# Nanobody substitutions against a PIN domain-containing protein

The target was a PIN domain-containing protein from Gammaproteobacteria.

Target sequence: MNWFVDTSALVKLYHQEIGTNNFVNSLHQQDNLVITITDISIIECHSALMKRVRIGEMSLKNVREALTLFEQEIEKFHLVEVDVFAKEFAKHLLNKIAHQRNLATLDAMQLATAILSHQTKTIDYFVACDNRLLNFAKQYFKTFNPEIESI

Starting nanobody, numbered sequentially along the chain: QVQLQESGGGLVQAGGSLRLSCAVSGSITSPLIAGWYRQAPGKQREFVASISSDGRTEYRDSVKGRFTISRDNAKNTVYLQMNSLKPEDTAVYYCNAILNDSEHQDEFYLYWGQGTQVTVSS

Predicted complex (target, then binder):
């Protein structure tokens, strides 16, 4: 079982919030689960957790502990690079949906990278908590939003 | 229906050249993007070169100046000219292409070839 995990879901492993319990429970029900993330997910996860300090949801001490754990766990993930081809494909994805104006640049890079990596290592679920991203991901993958469902 | 078939791989001495071809069949459109990746034993598949429908090319830094990607839309074929080959270029080379499905204009489909071996001896 291989899950491609977007940052919106990944952070739930390191900060108790909506969907954390569903995500953790669903993880524990899978045999031999591989979690796939991109190299930009590392930077995004740092940014997302530090935002929680700025908005008063976590202390700086707790974010430092969460980031230390995250950095130790990176070696457990299947890490894929956002390469030049993925960036070119992301531009075409954005151009195709420009009239909707609701897909962020980093989301397009994540989706393009997932599509590219799918043939090397089949992705069983695209896991995210942003419904706009999931609407595009459904064209290519089964999806899982831990904020609203369990699998 | 859509198939990508690589050809032109083989054994070559360091400093030599090879030209890889990727024939795209079963498609009603030309690729939006086509590219080449390579995978050496024990390594992840890595980007080599890409070419867009408008002719824009991109390259991995380690191959710039030595490799040239091109396309012939009339033959629906993508090429990789590889010059000044080095032993570290030894890998299975895969072509890929992104095609827009004319029946589902909001969908892009990614296709991969089966790969062709390139071996560069010292």

Every structure and binding outcome here came from computational prediction, and none was measured.

## Candidate 1: I98V

Where I98V was made, the binder's predicted affinity climbed. In CDR3, valine lay against target F85 and F89 just as isoleucine had. The contacts did not explain the gain, though the smaller hydrophobic side chain may have fitted more easily beside the rings. This candidate became the parent, the design on which new substitutions were made until one improved on it.

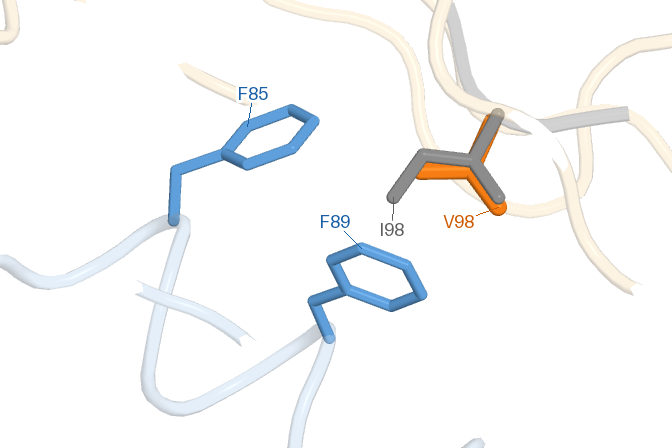
I98V beside target F85 and F89, with the old side chain gray, the new one orange and target residues blue. In every panel, a dashed line is a polar contact in that particular model; some don't hold up in repeat predictions, and the text doesn't count them.

## Candidate 2: I33K

The I33K variant, modelled in complex with the target, was seemingly a far weaker binder. I33 in CDR1 had nestled among target F85, E88, F89 and H92, and with lysine there the binder could not be placed reliably. Burying a charge beside the phenylalanines was probably costly, even with a glutamate nearby.

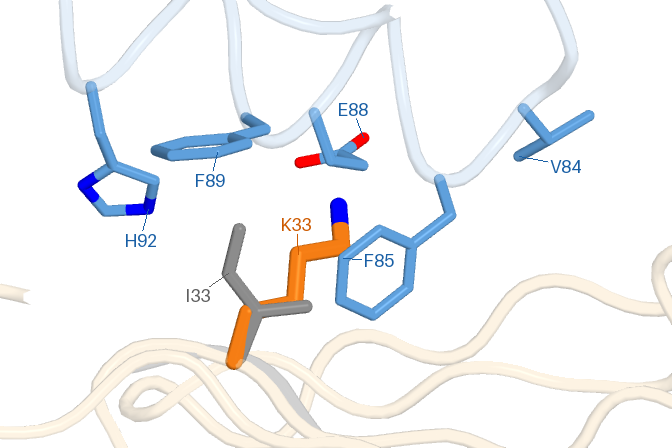
I33K laid onto the parent's pose, with target V84, F85, E88, F89 and H92.

## Candidate 3: I33V and E107Q

Predicted affinity after I33V and E107Q stood far below that of the parent. No dependable binding arrangement emerged. Valine shortened a side chain that had reached target F89 and H92, whereas E107 in CDR3 had only grazed target K96 and Q139. That made I33V the likelier cause, though neither substitution was tested alone.

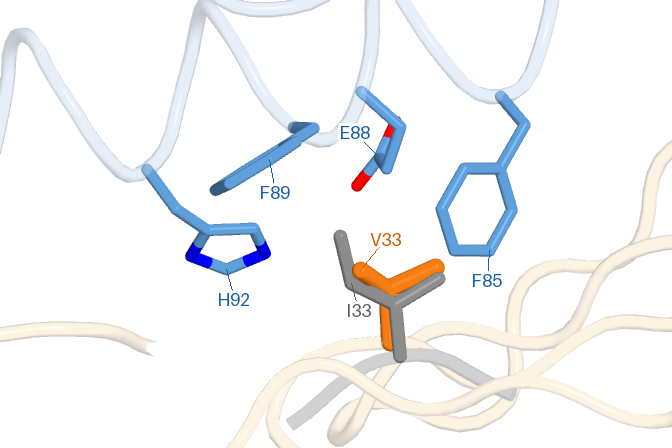
I33V with target F85, E88, F89 and H92.

## Candidate 4: G35D and F108K

Where G35D and F108K were made, computed affinity fell sharply. G35 in CDR1 had brushed target F85, while F108 in CDR3 had rested against target F89, H92 and K96 and hydrogen-bonded through its backbone to target Y140. The new complex was too uncertain to read. Aspartate may have crowded the F85 ring with a charge, and lysine may have been repelled by target K96.

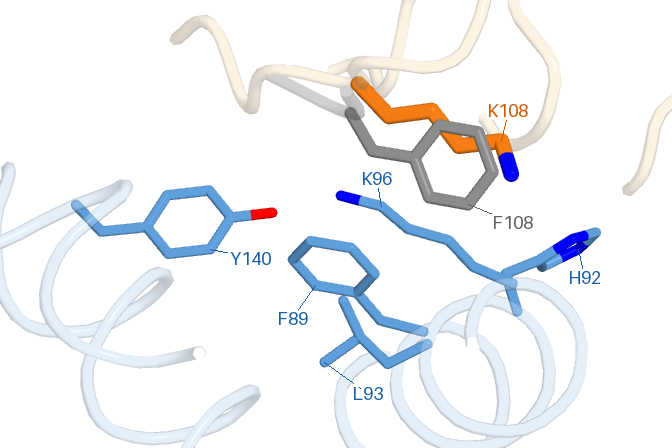
F108K laid onto the parent's pose, with target F89, H92, L93, K96 and Y140.

## Candidate 5: R56V and F108N

Modelled with the target, the variant carrying R56V and F108N seemed no different as a binder. In CDR2, V56 gave up the arginine's salt bridge to target E88, along with its unfavorable closeness to target K91. N108 left the phenylalanine's site and met target Q119.

The whole binder shifted. Its L32 gained target F89 and H92, its I33 traded those residues for target V84, and its Y37 lost a hydrogen bond to target D83. Gains and losses may have balanced, and the parent was retained.

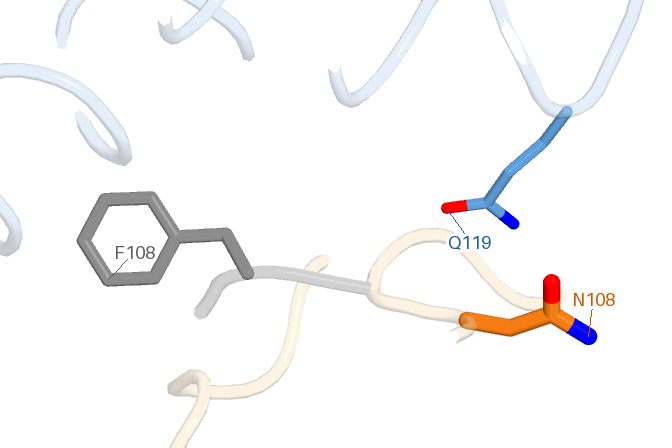
F108N near target Q119, with the parent laid onto the new pose.

## Candidate 6: I33L and E107L

Expected affinity after I33L and E107L stood about level with the parent's. L33 kept target F85, E88 and F89 but not H92, while L107 settled against target Q139 and Y140, a closer engagement than the glutamate had made. Leucine appeared tolerable at both positions, but the pair was not carried forward.

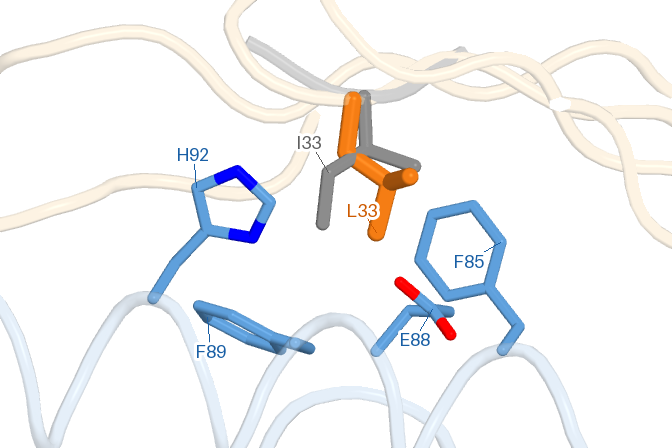
I33L with target F85, E88, F89 and H92.

## Candidate 7: L110A

Where L110A was made, predicted affinity dropped. L110 in CDR3 had bridged target F85, I115 and L116, whereas alanine only skimmed I115, L116 and Q119. New contacts from binder L32, S50 and W112 to target H92, F85 and T120, respectively, apparently could not make up for leaving that hydrophobic patch poorly covered.

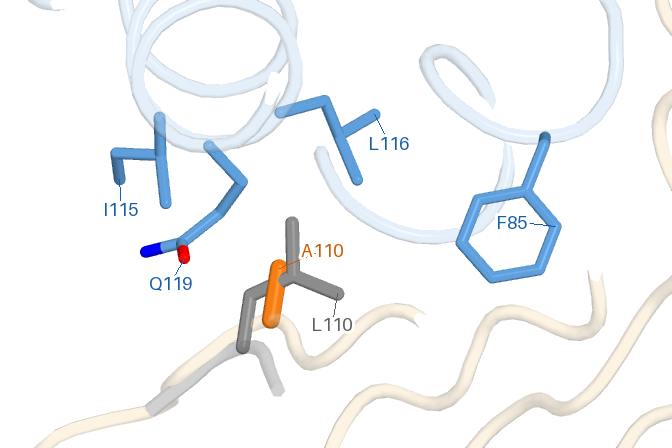
L110A with target F85, I115, L116 and Q119.

## Candidate 8: E107T

The modelled E107T variant seemed to bind about as well as the parent. Threonine replaced glancing contacts with target K96 and Q139 by a hydrogen bond to Q139. At the edge of an interface, such a bond may do little more than replace one to water. The substitution was not kept.

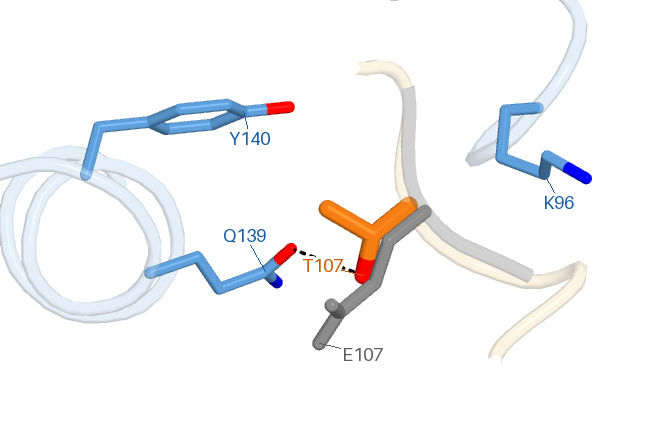
E107T with target K96, Q139 and Y140.

## Candidate 9: N96D

Computed affinity after N96D stood far below that of the parent. N96 in CDR3 had lain against target F85, and the variant had no trustworthy bound position. Aspartate is nearly the same size as asparagine, so the likely problem was a charge shielded from water beside the ring, or the loss of the amide's hydrogen-bond donor.

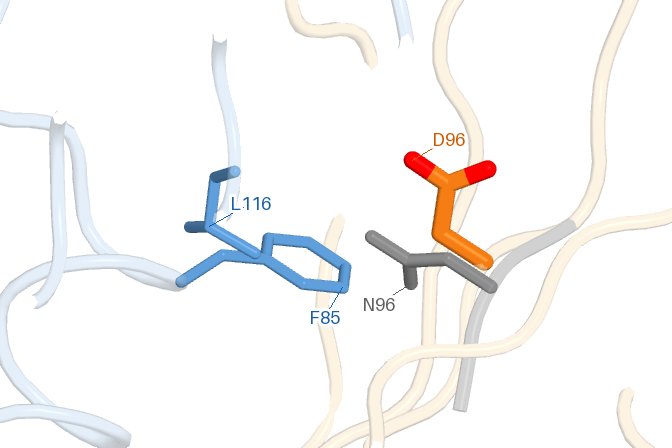
N96D with target F85 and L116.

## Candidate 10: S50G and L110H

With S50G and L110H, the binder's expected affinity plunged. S50 in CDR2 had lightly touched target F85, and L110 had covered target F85, I115 and L116. The variant's contacts could not be assigned. Histidine may have been too polar for that patch, and glycine may have loosened CDR2, but their effects were not separated.

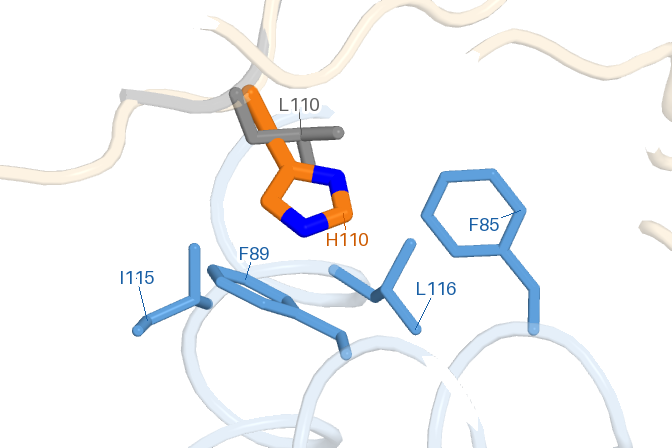
L110H laid onto the parent's pose, with target F85, F89, I115 and L116.

## Candidate 11: R56H and V98T

The variant with R56H and V98T, modelled with the target, was seemingly a much weaker binder. It yielded no convincing complex. Histidine, shorter than arginine and mostly neutral, was unlikely to keep the salt bridge to target E88. Threonine resembles valine in shape but would have brought a hydroxyl toward target F85 and F89. Either could have done the damage.

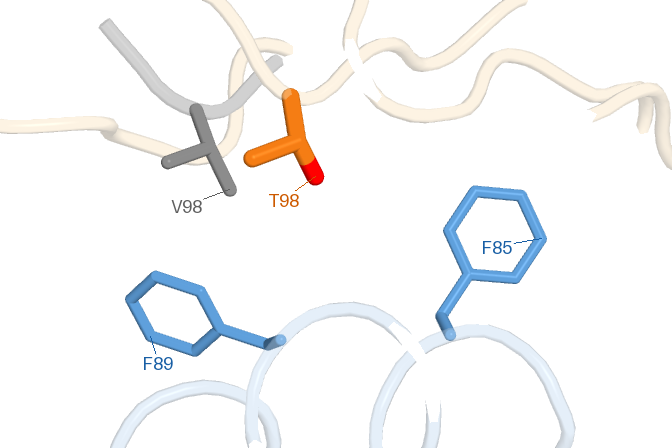
V98T with target F85 and F89.

## Candidate 12: I33T

Predicted affinity after I33T stood below the parent's. Threonine stayed against target F85 and hydrogen-bonded to H92, but lost the isoleucine's contacts with E88 and F89. Binder F108 also lost its backbone hydrogen bond to target Y140. Binder L32 and L110 picked up target H92 and F89, respectively, yet these gains apparently did not replace the hydrophobic bulk at position 33.

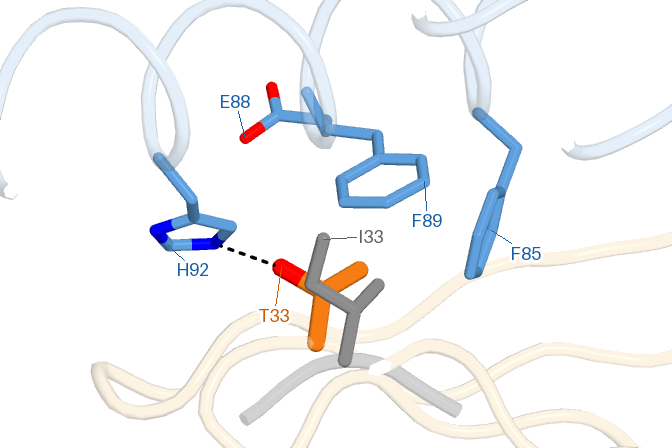
I33T with target F85, E88, F89 and H92.

## Candidate 13: L32F and R56H

Where L32F and R56H were made, modelled affinity fell steeply. L32 in CDR1 had just reached target H92, and R56 had paired with target E88, but neither replacement made a lasting contact. The lost salt bridge may have contributed, although candidate 5 had lost it without a net penalty, so the contacts did not fully explain the fall.

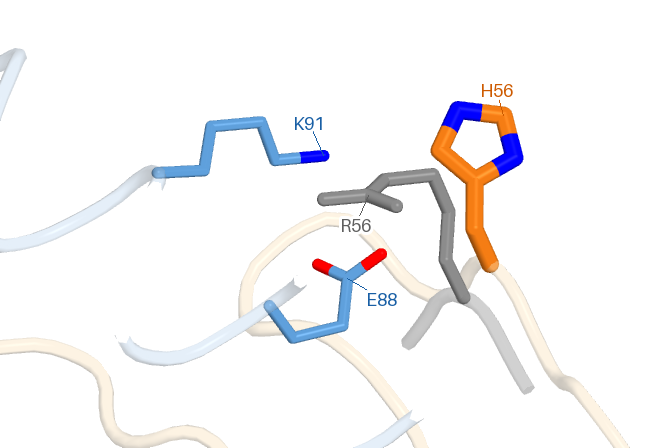
R56H with target E88 and K91.

## Candidate 14: I33G

The I33G variant appeared, in the model, to be a far weaker binder. Its placement on the target was uncertain. Glycine removed the entire side chain that had met target F85, E88, F89 and H92, probably leaving a gap and making CDR1 more flexible.

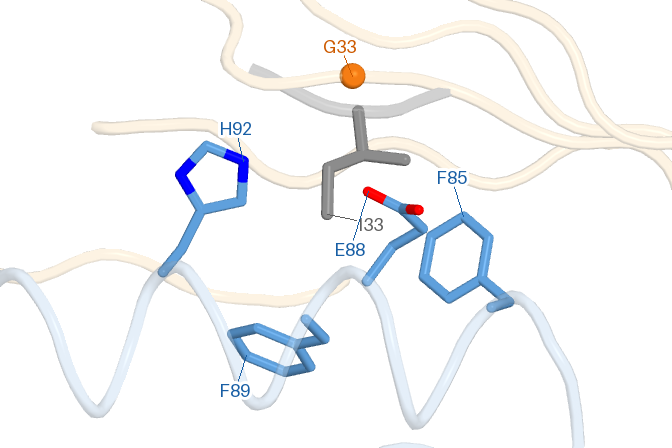
I33G laid onto the parent's pose, with target F85, E88, F89 and H92.

## Candidate 15: I33L and E58N

Computed affinity after I33L and E58N stood above that of the parent. L33 preserved the contacts with target F85, E88, F89 and H92. In CDR2, N58 still touched target V84 but no longer held a negative charge near target E88. Relief of that repulsion was a plausible reason, since I33L had brought no gain alongside E107L, but E58N was never tested alone. Both substitutions entered the parent.

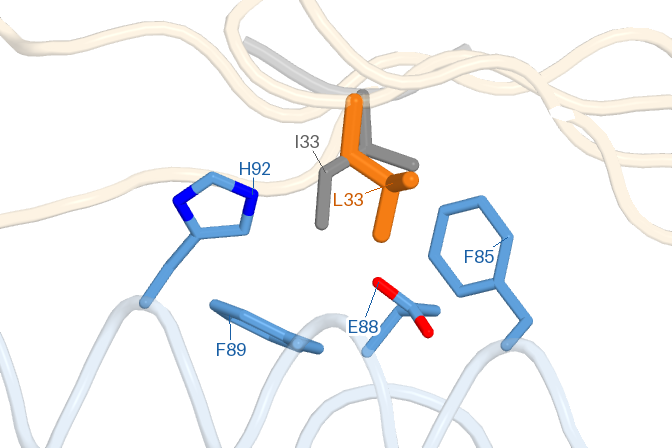
I33L with target F85, E88, F89 and H92.

## Candidate 16: F108L and Y109L

Where F108L and Y109L were made, predicted affinity rose. Like the phenylalanine, L108 lay against target F89, H92, L93 and K96 and bonded through its backbone to target Y140. Its CDR3 neighbor at 109 had no stable target contact before or after. The contacts left the gain unexplained, though a better fit or a change in loop shape was possible. This candidate became the parent.

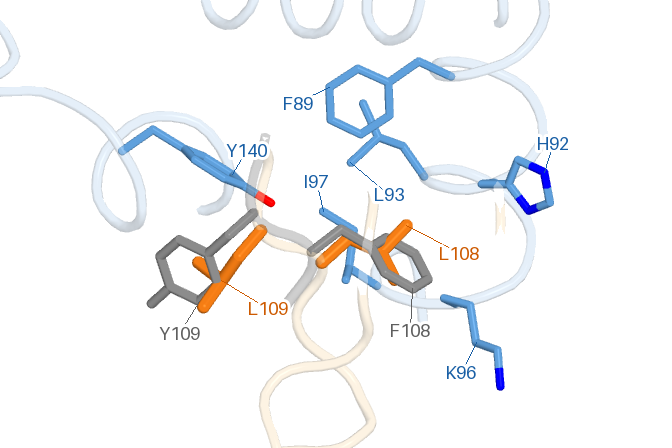
F108L and Y109L with target F89, H92, L93, K96, I97 and Y140.

## Candidate 17: S53D and R56K

Modelled in complex, the variant with S53D and R56K was seemingly no different as a binder. K56 reproduced the arginine's salt bridge to target E88 and its proximity to target K91. In CDR2, D53 grazed target H92, which the serine had not steadily reached, while binder L33 lost its contact with that histidine. The parent was unchanged.

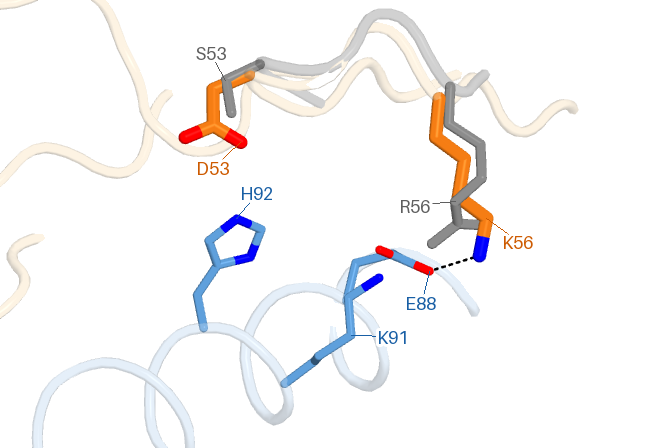
R56K and S53D with target E88, K91 and H92.

## Candidate 18: L32V and L110A

Expected affinity after L32V and L110A stood below that of the parent. V32 drew closer to target H92 and formed a backbone hydrogen bond with it. A110 made one with target Q119 but lost the leucine's contacts with F85, I115 and L116. Binder W112 swapped its packing against target L116 for a bond to that residue's backbone and a contact with target T120. As L110A alone had also been unfavorable, the lost hydrophobic cover probably outweighed the new bonds. Neither substitution was kept.

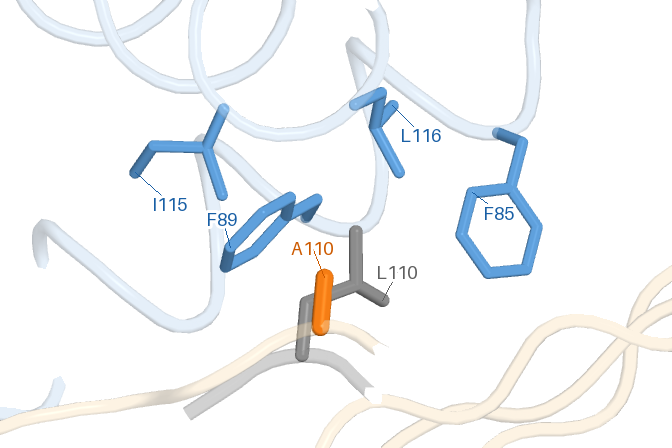
L110A with target F85, F89, I115 and L116.

## The design with I33L, E58N, I98V, F108L and Y109L

Candidate 16 was the best design overall. It was predicted to bind far better than the starting nanobody, with a confidently modelled interface.

Final sequence: QVQLQESGGGLVQAGGSLRLSCAVSGSITSPLLAGWYRQAPGKQREFVASISSDGRTNYRDSVKGRFTISRDNAKNTVYLQMNSLKPEDTAVYYCNAVLNDSEHQDELLLYWGQGTQVTVSS

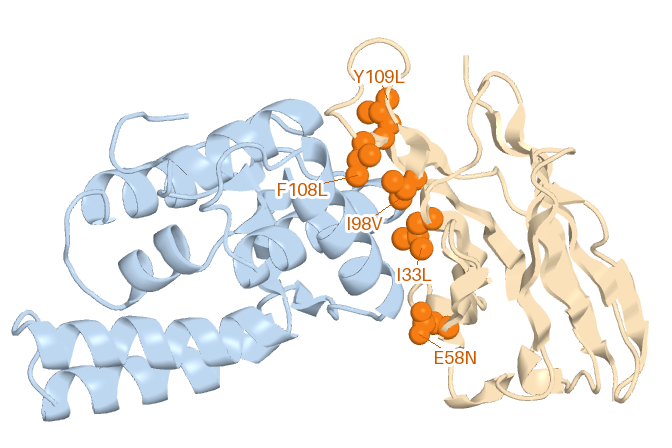
The final complex, with the target pale blue, the binder pale orange and the side chains that differ from the start as orange spheres.

## What the predictions favored

The interface centered on target F85 and F89, and the predictions favored covering them and their neighbors with well-sized aliphatic side chains. In the binder, that meant leucine or isoleucine at 33, valine at 98 and leucine at 110. Leucine at 108 was favored together with leucine at 109, and kept the backbone bond to target Y140. Framework residues Y37 and F47 met target D83 and F85, and binder W112 met target L116 and Q119, but these were never varied.

Around that core, the predictions favored neutral asparagine at binder 96 and, alongside L33, at 58. Arginine or lysine at binder 56 paired with target E88, while binder 107 accepted threonine or, with I33L, leucine without evident benefit.

The changes to avoid were charged or newly polar side chains facing the target's phenylalanines, shorter side chains at binder 33 or 110, and both combinations containing R56H. Added hydrogen bonds did not restore predicted affinity where hydrophobic contact at 33 or 110 had been lost.